The binder covered a surface of the peptidase C39-like domain-containing protein from Myxococcia where a helix, several strands and adjoining loops presented nonpolar patches, acidic side chains and exposed backbone. It was a 75-residue minibinder that met this surface with its first and third helices.

Target sequence: MQQCADSALRVRAEWQRAQGLPVTMFATSGDPMPWSRWQAGERFTAAGNKLVWRGGGAKGDTDESWERYLAAAFTYAGTLSLQHYETTPATDPRPGDVLVVGGSPGHAVLILEVAKAPDGRVWLLIGEGYMPAQSFHVELGAHDGWWLWDPVDGLRLSHWHLPGSSLRRFKG

Starting binder sequence: DDKSIGIELAYILVEGYSTIKKLKKTKDKKKIKKYKKRLRKLLKRAKKLLKNKEISDFRKKIVEAIIKKIKKAIN

All structures and binding effects were predicted by computation, not measured. Each variant carried one mutation in the best binder so far, the incumbent, and was compared with it.

## Variant 1: S18N

S to N at position 18, in helix 1, was predicted to weaken binding greatly. Serine had only grazed target L140, yet with asparagine the binder could not be placed reliably. So faint a contact did not explain the loss.

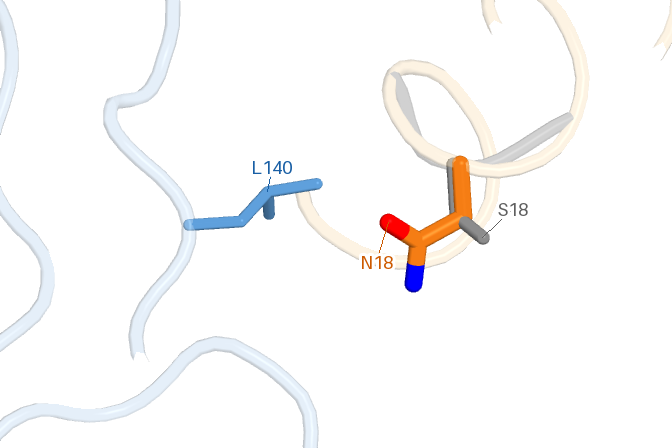
S18N overlaid on the earlier pose near target L140, with the old side chain gray, the new orange and target residues blue. In every panel, a dashed line is a polar contact in that particular model; the description keeps to bonds found in a majority of the models.

## Variant 2: F58L

In helix 3, F to L at position 58 had a strongly negative predicted effect. Phenylalanine had rested against target V11, P95, G96, L110 and L112. Leucine gave no dependable pose, perhaps because its smaller, branched side chain fitted this nonpolar patch poorly.

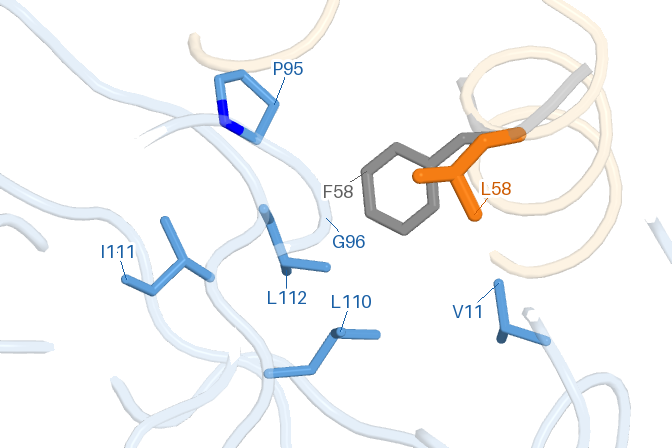
F58L overlaid on the earlier pose near target V11, P95 and L110.

## Variant 3: I62V

I to V at position 62 was predicted to diminish binding sharply. Isoleucine had reached from helix 3 to target L112 and M131. Valine, one carbon shorter, left the complex uncertain, suggesting that this reach mattered.

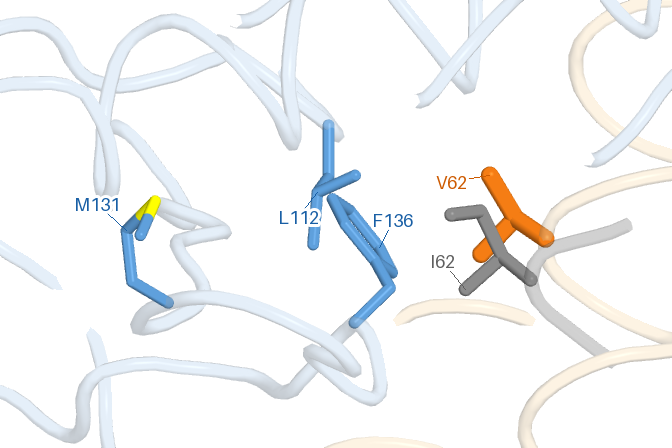
I62V beside target L112 and M131.

## Variant 4: D57I

Changing D to I at position 57, in helix 3, was predicted to be very harmful. Aspartate had lain against target W15 and hydrogen-bonded to target Q19. Isoleucine's side chain cannot make that bond, possibly explaining why no convincing pose emerged.

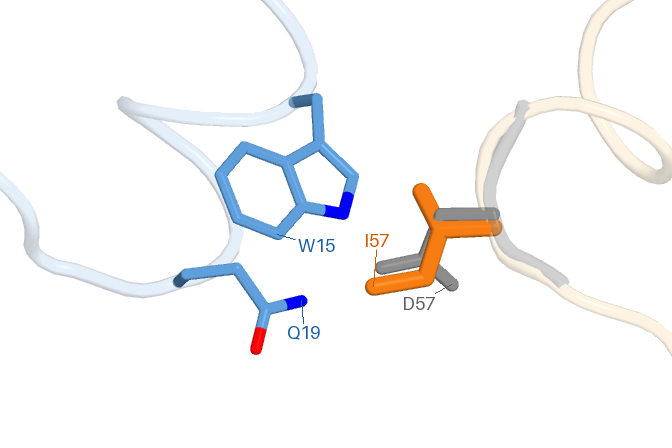
D57I overlaid on the earlier pose near target W15 and Q19.

## Variant 5: F58Y

F to Y at position 58 was predicted to weaken binding severely. The ring remained, but the binder's placement became unreliable. The nonpolar patch around target P95 and L110 may have lacked room or a partner for the added hydroxyl.

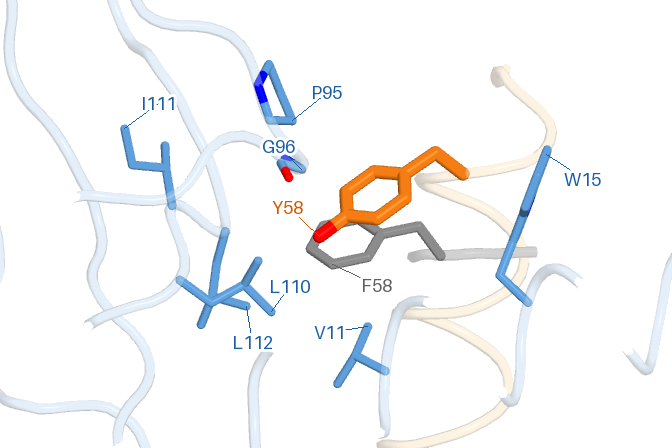
F58Y among target V11, P95, L110 and L112.

## Variant 6: G6K

G to K at position 6, in helix 1, was predicted to strengthen binding, and this variant became the incumbent. Glycine had scarcely reached target E113. Lysine lay along that acidic residue and hydrogen-bonded to the backbone of target V114, while binder L9 also gained contact with E113.

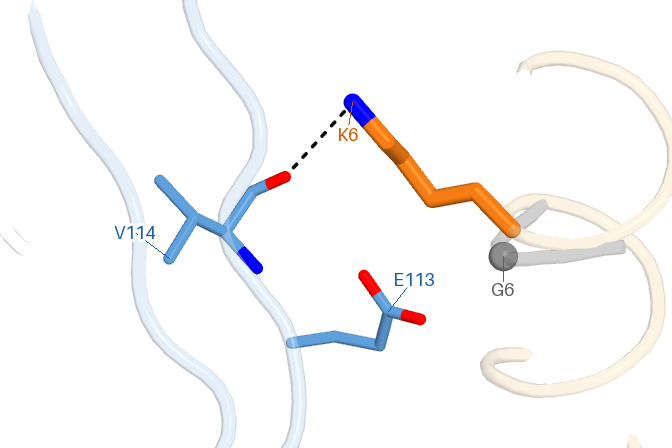
G6K beside target E113 and V114.

## Variant 7: L9Y

The predicted effect of L to Y at position 9 was positive, and the mutation was kept. Leucine had leaned on target E113. Tyrosine preserved that contact, added packing against target L112 and hydrogen-bonded to its backbone, a combination suited to a ring with a polar tip.

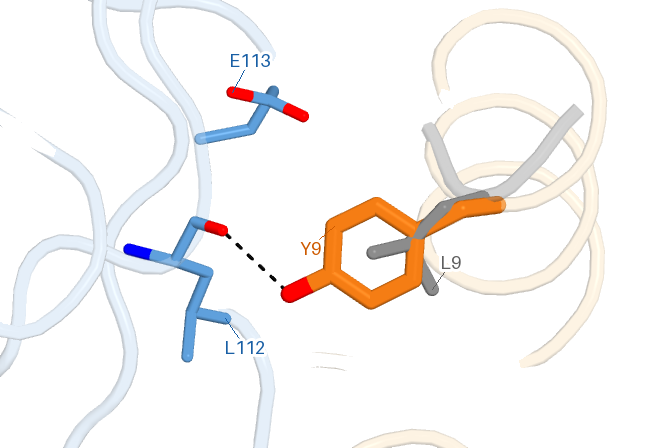
L9Y beside target L112 and E113.

## Variant 8: A65F

A to F at position 65, in helix 3, was predicted to be harmless but was not adopted. Alanine had brushed target M131 and F136. Phenylalanine settled against F136, although the added aromatic contact brought no evident benefit.

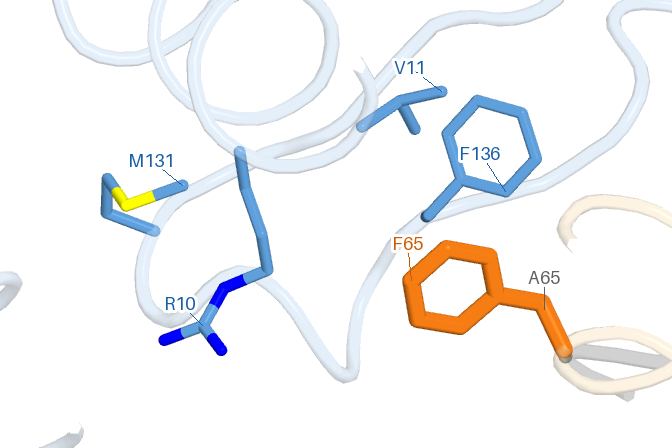
A65F near target M131 and F136.

## Variant 9: K6V

K to V at position 6 was predicted to diminish binding greatly. Lysine's contacts with target E113 and V114 gave way to an uncertain pose. Short, branched and uncharged, valine probably suited this polar site poorly.

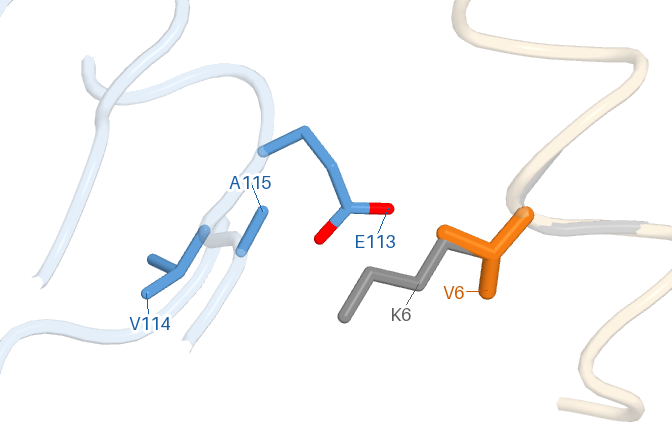
K6V overlaid on the earlier pose near target E113 and V114.

## Variant 10: K61I

In helix 3, K to I at position 61 was predicted to boost binding and was carried forward. Lysine had pressed against target E14 and formed a salt bridge with it. Isoleucine kept the packing and added target W15, suggesting that nonpolar contact outweighed the charge pair here.

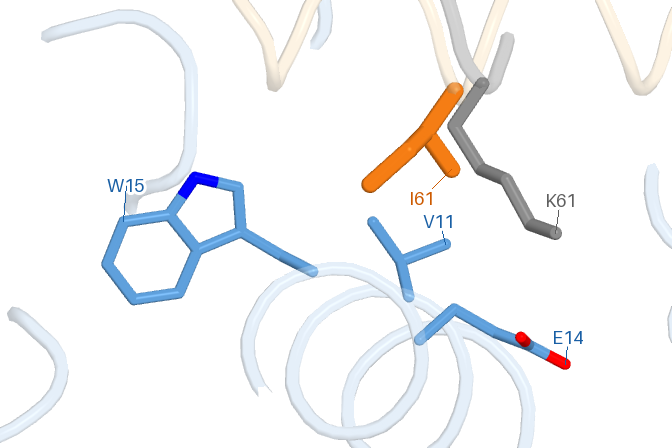
K61I beside target E14 and W15.

## Variant 11: Y9E

Y to E at position 9 had a negative predicted effect. Glutamate still touched target E113 but lost tyrosine's packing and hydrogen bond with target L112. It also brought a negative charge close to E113, probably adding repulsion.

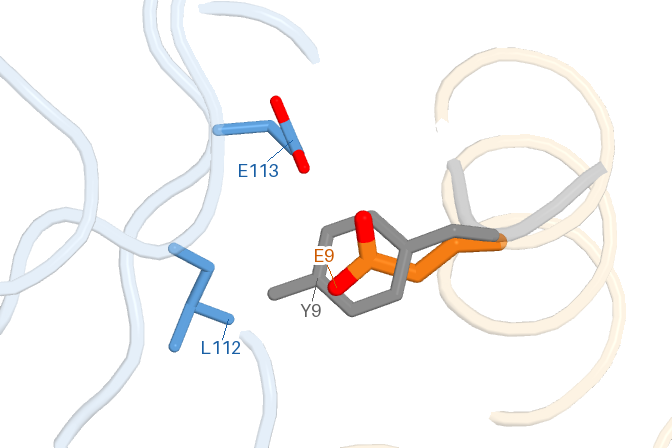
Y9E near target L112 and E113.

## Variant 12: Y17M

Predicted binding was essentially unchanged by Y to M at position 17, in helix 1, so the incumbent stayed. Methionine retained tyrosine's contacts with target H137 and V138 and added L140, while binder K69 met H137. An aromatic ring appeared dispensable here.

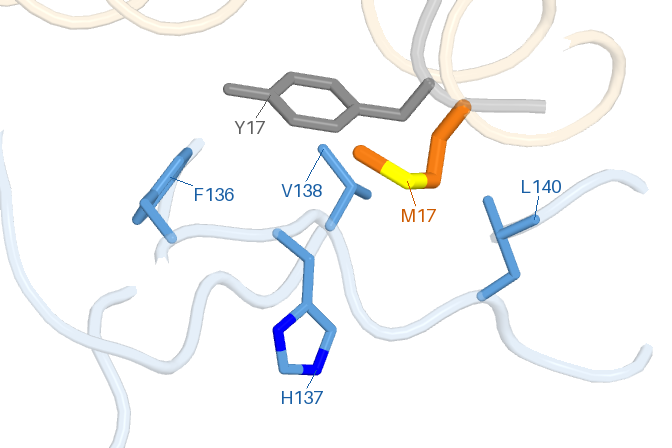
Y17M beside target H137, V138 and L140.

## Variant 13: Y9R

Y to R at position 9 was predicted to be very harmful. Arginine kept the hydrogen bond to the backbone of target L112 and formed a salt bridge with target E113. However, tyrosine's packing on both disappeared, as did that of binder L13 on L112. Complementary charge apparently could not replace close fit.

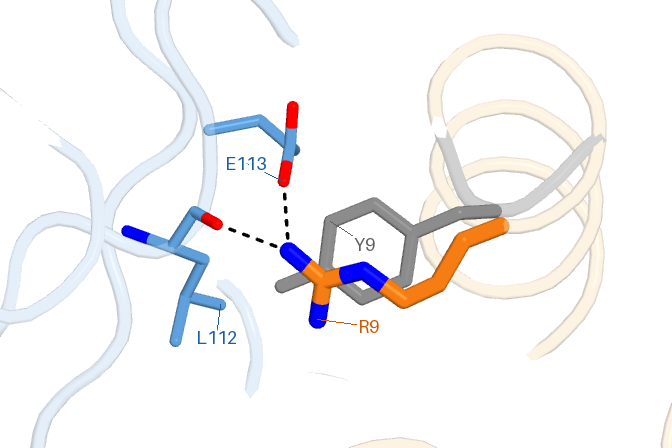
Y9R beside target L112 and E113.

## Variant 14: R59A

R to A at position 59, in helix 3, had a neutral predicted effect and was not retained. The salt bridge to target E113 vanished, along with the hydrogen bond from binder K6 to target V114. Neither seemed essential in this setting.

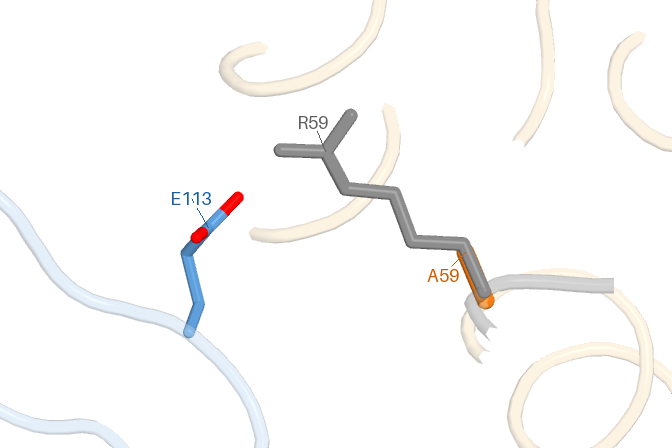
R59A near target E113.

## Variant 15: D57T

D to T at position 57 was predicted to be helpful, giving a new incumbent. Like aspartate, threonine touched target W15 and hydrogen-bonded to target Q19. The contacts therefore did not explain the gain, although threonine retained the polar capacity that isoleucine had lacked.

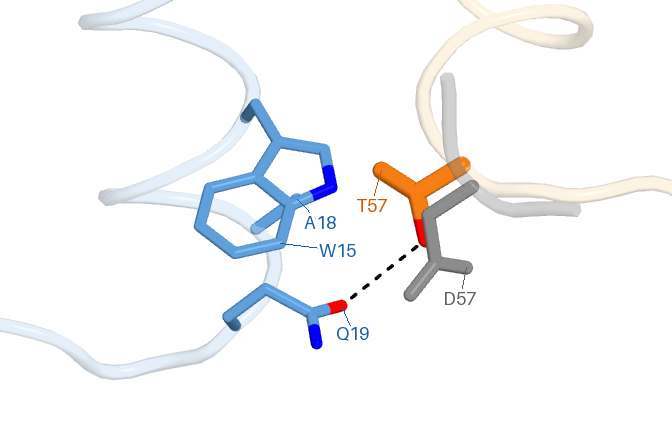
D57T beside target W15, A18 and Q19.

## Variant 16: L13V

In helix 1, L to V at position 13 was predicted to be harmless, and the incumbent stood. Valine kept leucine's contact with target V138 but lost target L112. Binder K69 gained packing against target F136, possibly compensating.

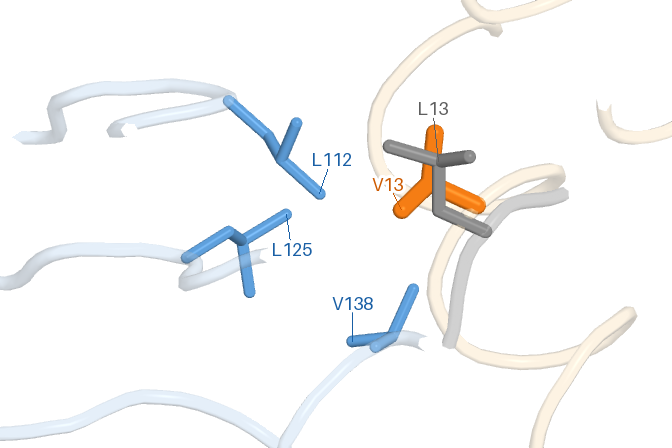
L13V near target L112 and V138.

## Variant 17: F58M

F to M at position 58 was predicted to weaken binding. Methionine held target P95, G96, L110 and L112 but lost V11, and binder Y9 stopped packing against target L112 and E113. The flexible chain seemed to imitate the ring only partly.

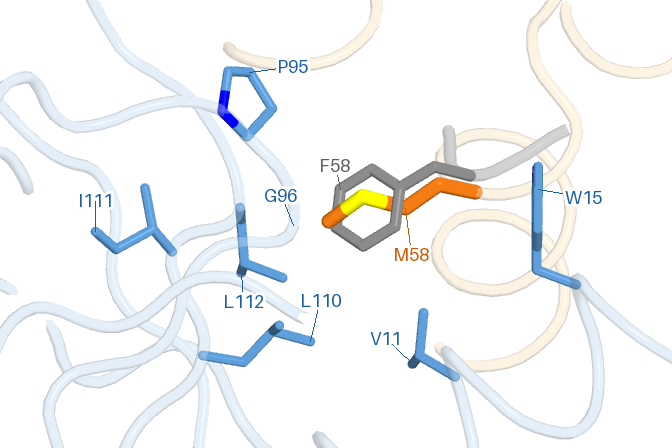
F58M among target V11, P95, L110 and L112.

## Variant 18: F58A

For F to A at position 58, the predicted effect was strongly negative. Alanine gave up the ring's contacts and merely grazed target W15, while binder Y9 again lost its packing. The ring may thus have helped seat both helices.

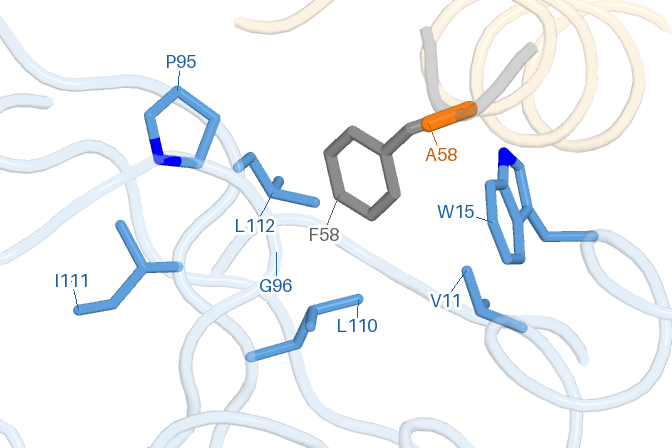
F58A near target W15, P95 and L110.

## The resulting binder

Variant 15 was the best overall, combining G6K, L9Y, D57T and K61I. Its interface was modelled with confidence, and its predicted binding was far better than that of the starting design.

Final binder sequence: DDKSIKIEYAYILVEGYSTIKKLKKTKDKKKIKKYKKRLRKLLKRAKKLLKNKEISTFRKIIVEAIIKKIKKAIN

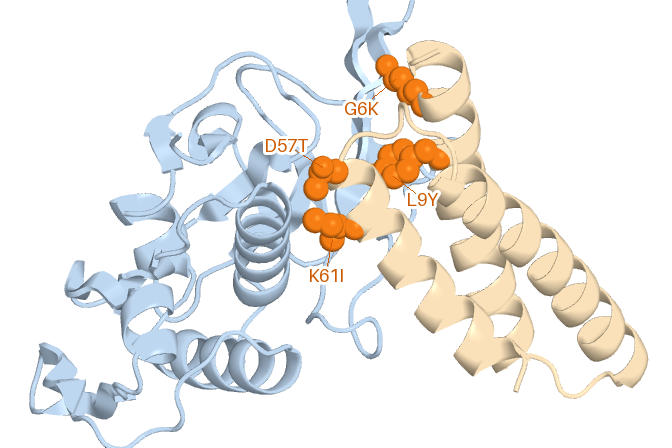
The final complex, with the target pale blue, the binder pale orange and side chains changed from the start as orange spheres.

On binder helix 3, the predictions favored closely fitted nonpolar side chains: phenylalanine at 58 for the patch around target P95 and L110, isoleucine at 62 against target L112, and isoleucine at 61 against target W15. At 57 they favored a small side chain able to hydrogen-bond to target Q19, preferably threonine. On helix 1, they favored a long, positive lysine at 6 beside target E113, and tyrosine at 9 for both packing and a backbone hydrogen bond at target L112.

Binder positions 13, 17, 59 and 65 each tolerated the one alternative tried. Binder A10, V14 and K69 also contacted the target but were never varied. The predictions argued against shrinking or hydroxylating binder F58, shortening I62, placing either charge at 9, using branched nonpolar residues at 6 or 57, and introducing asparagine at 18.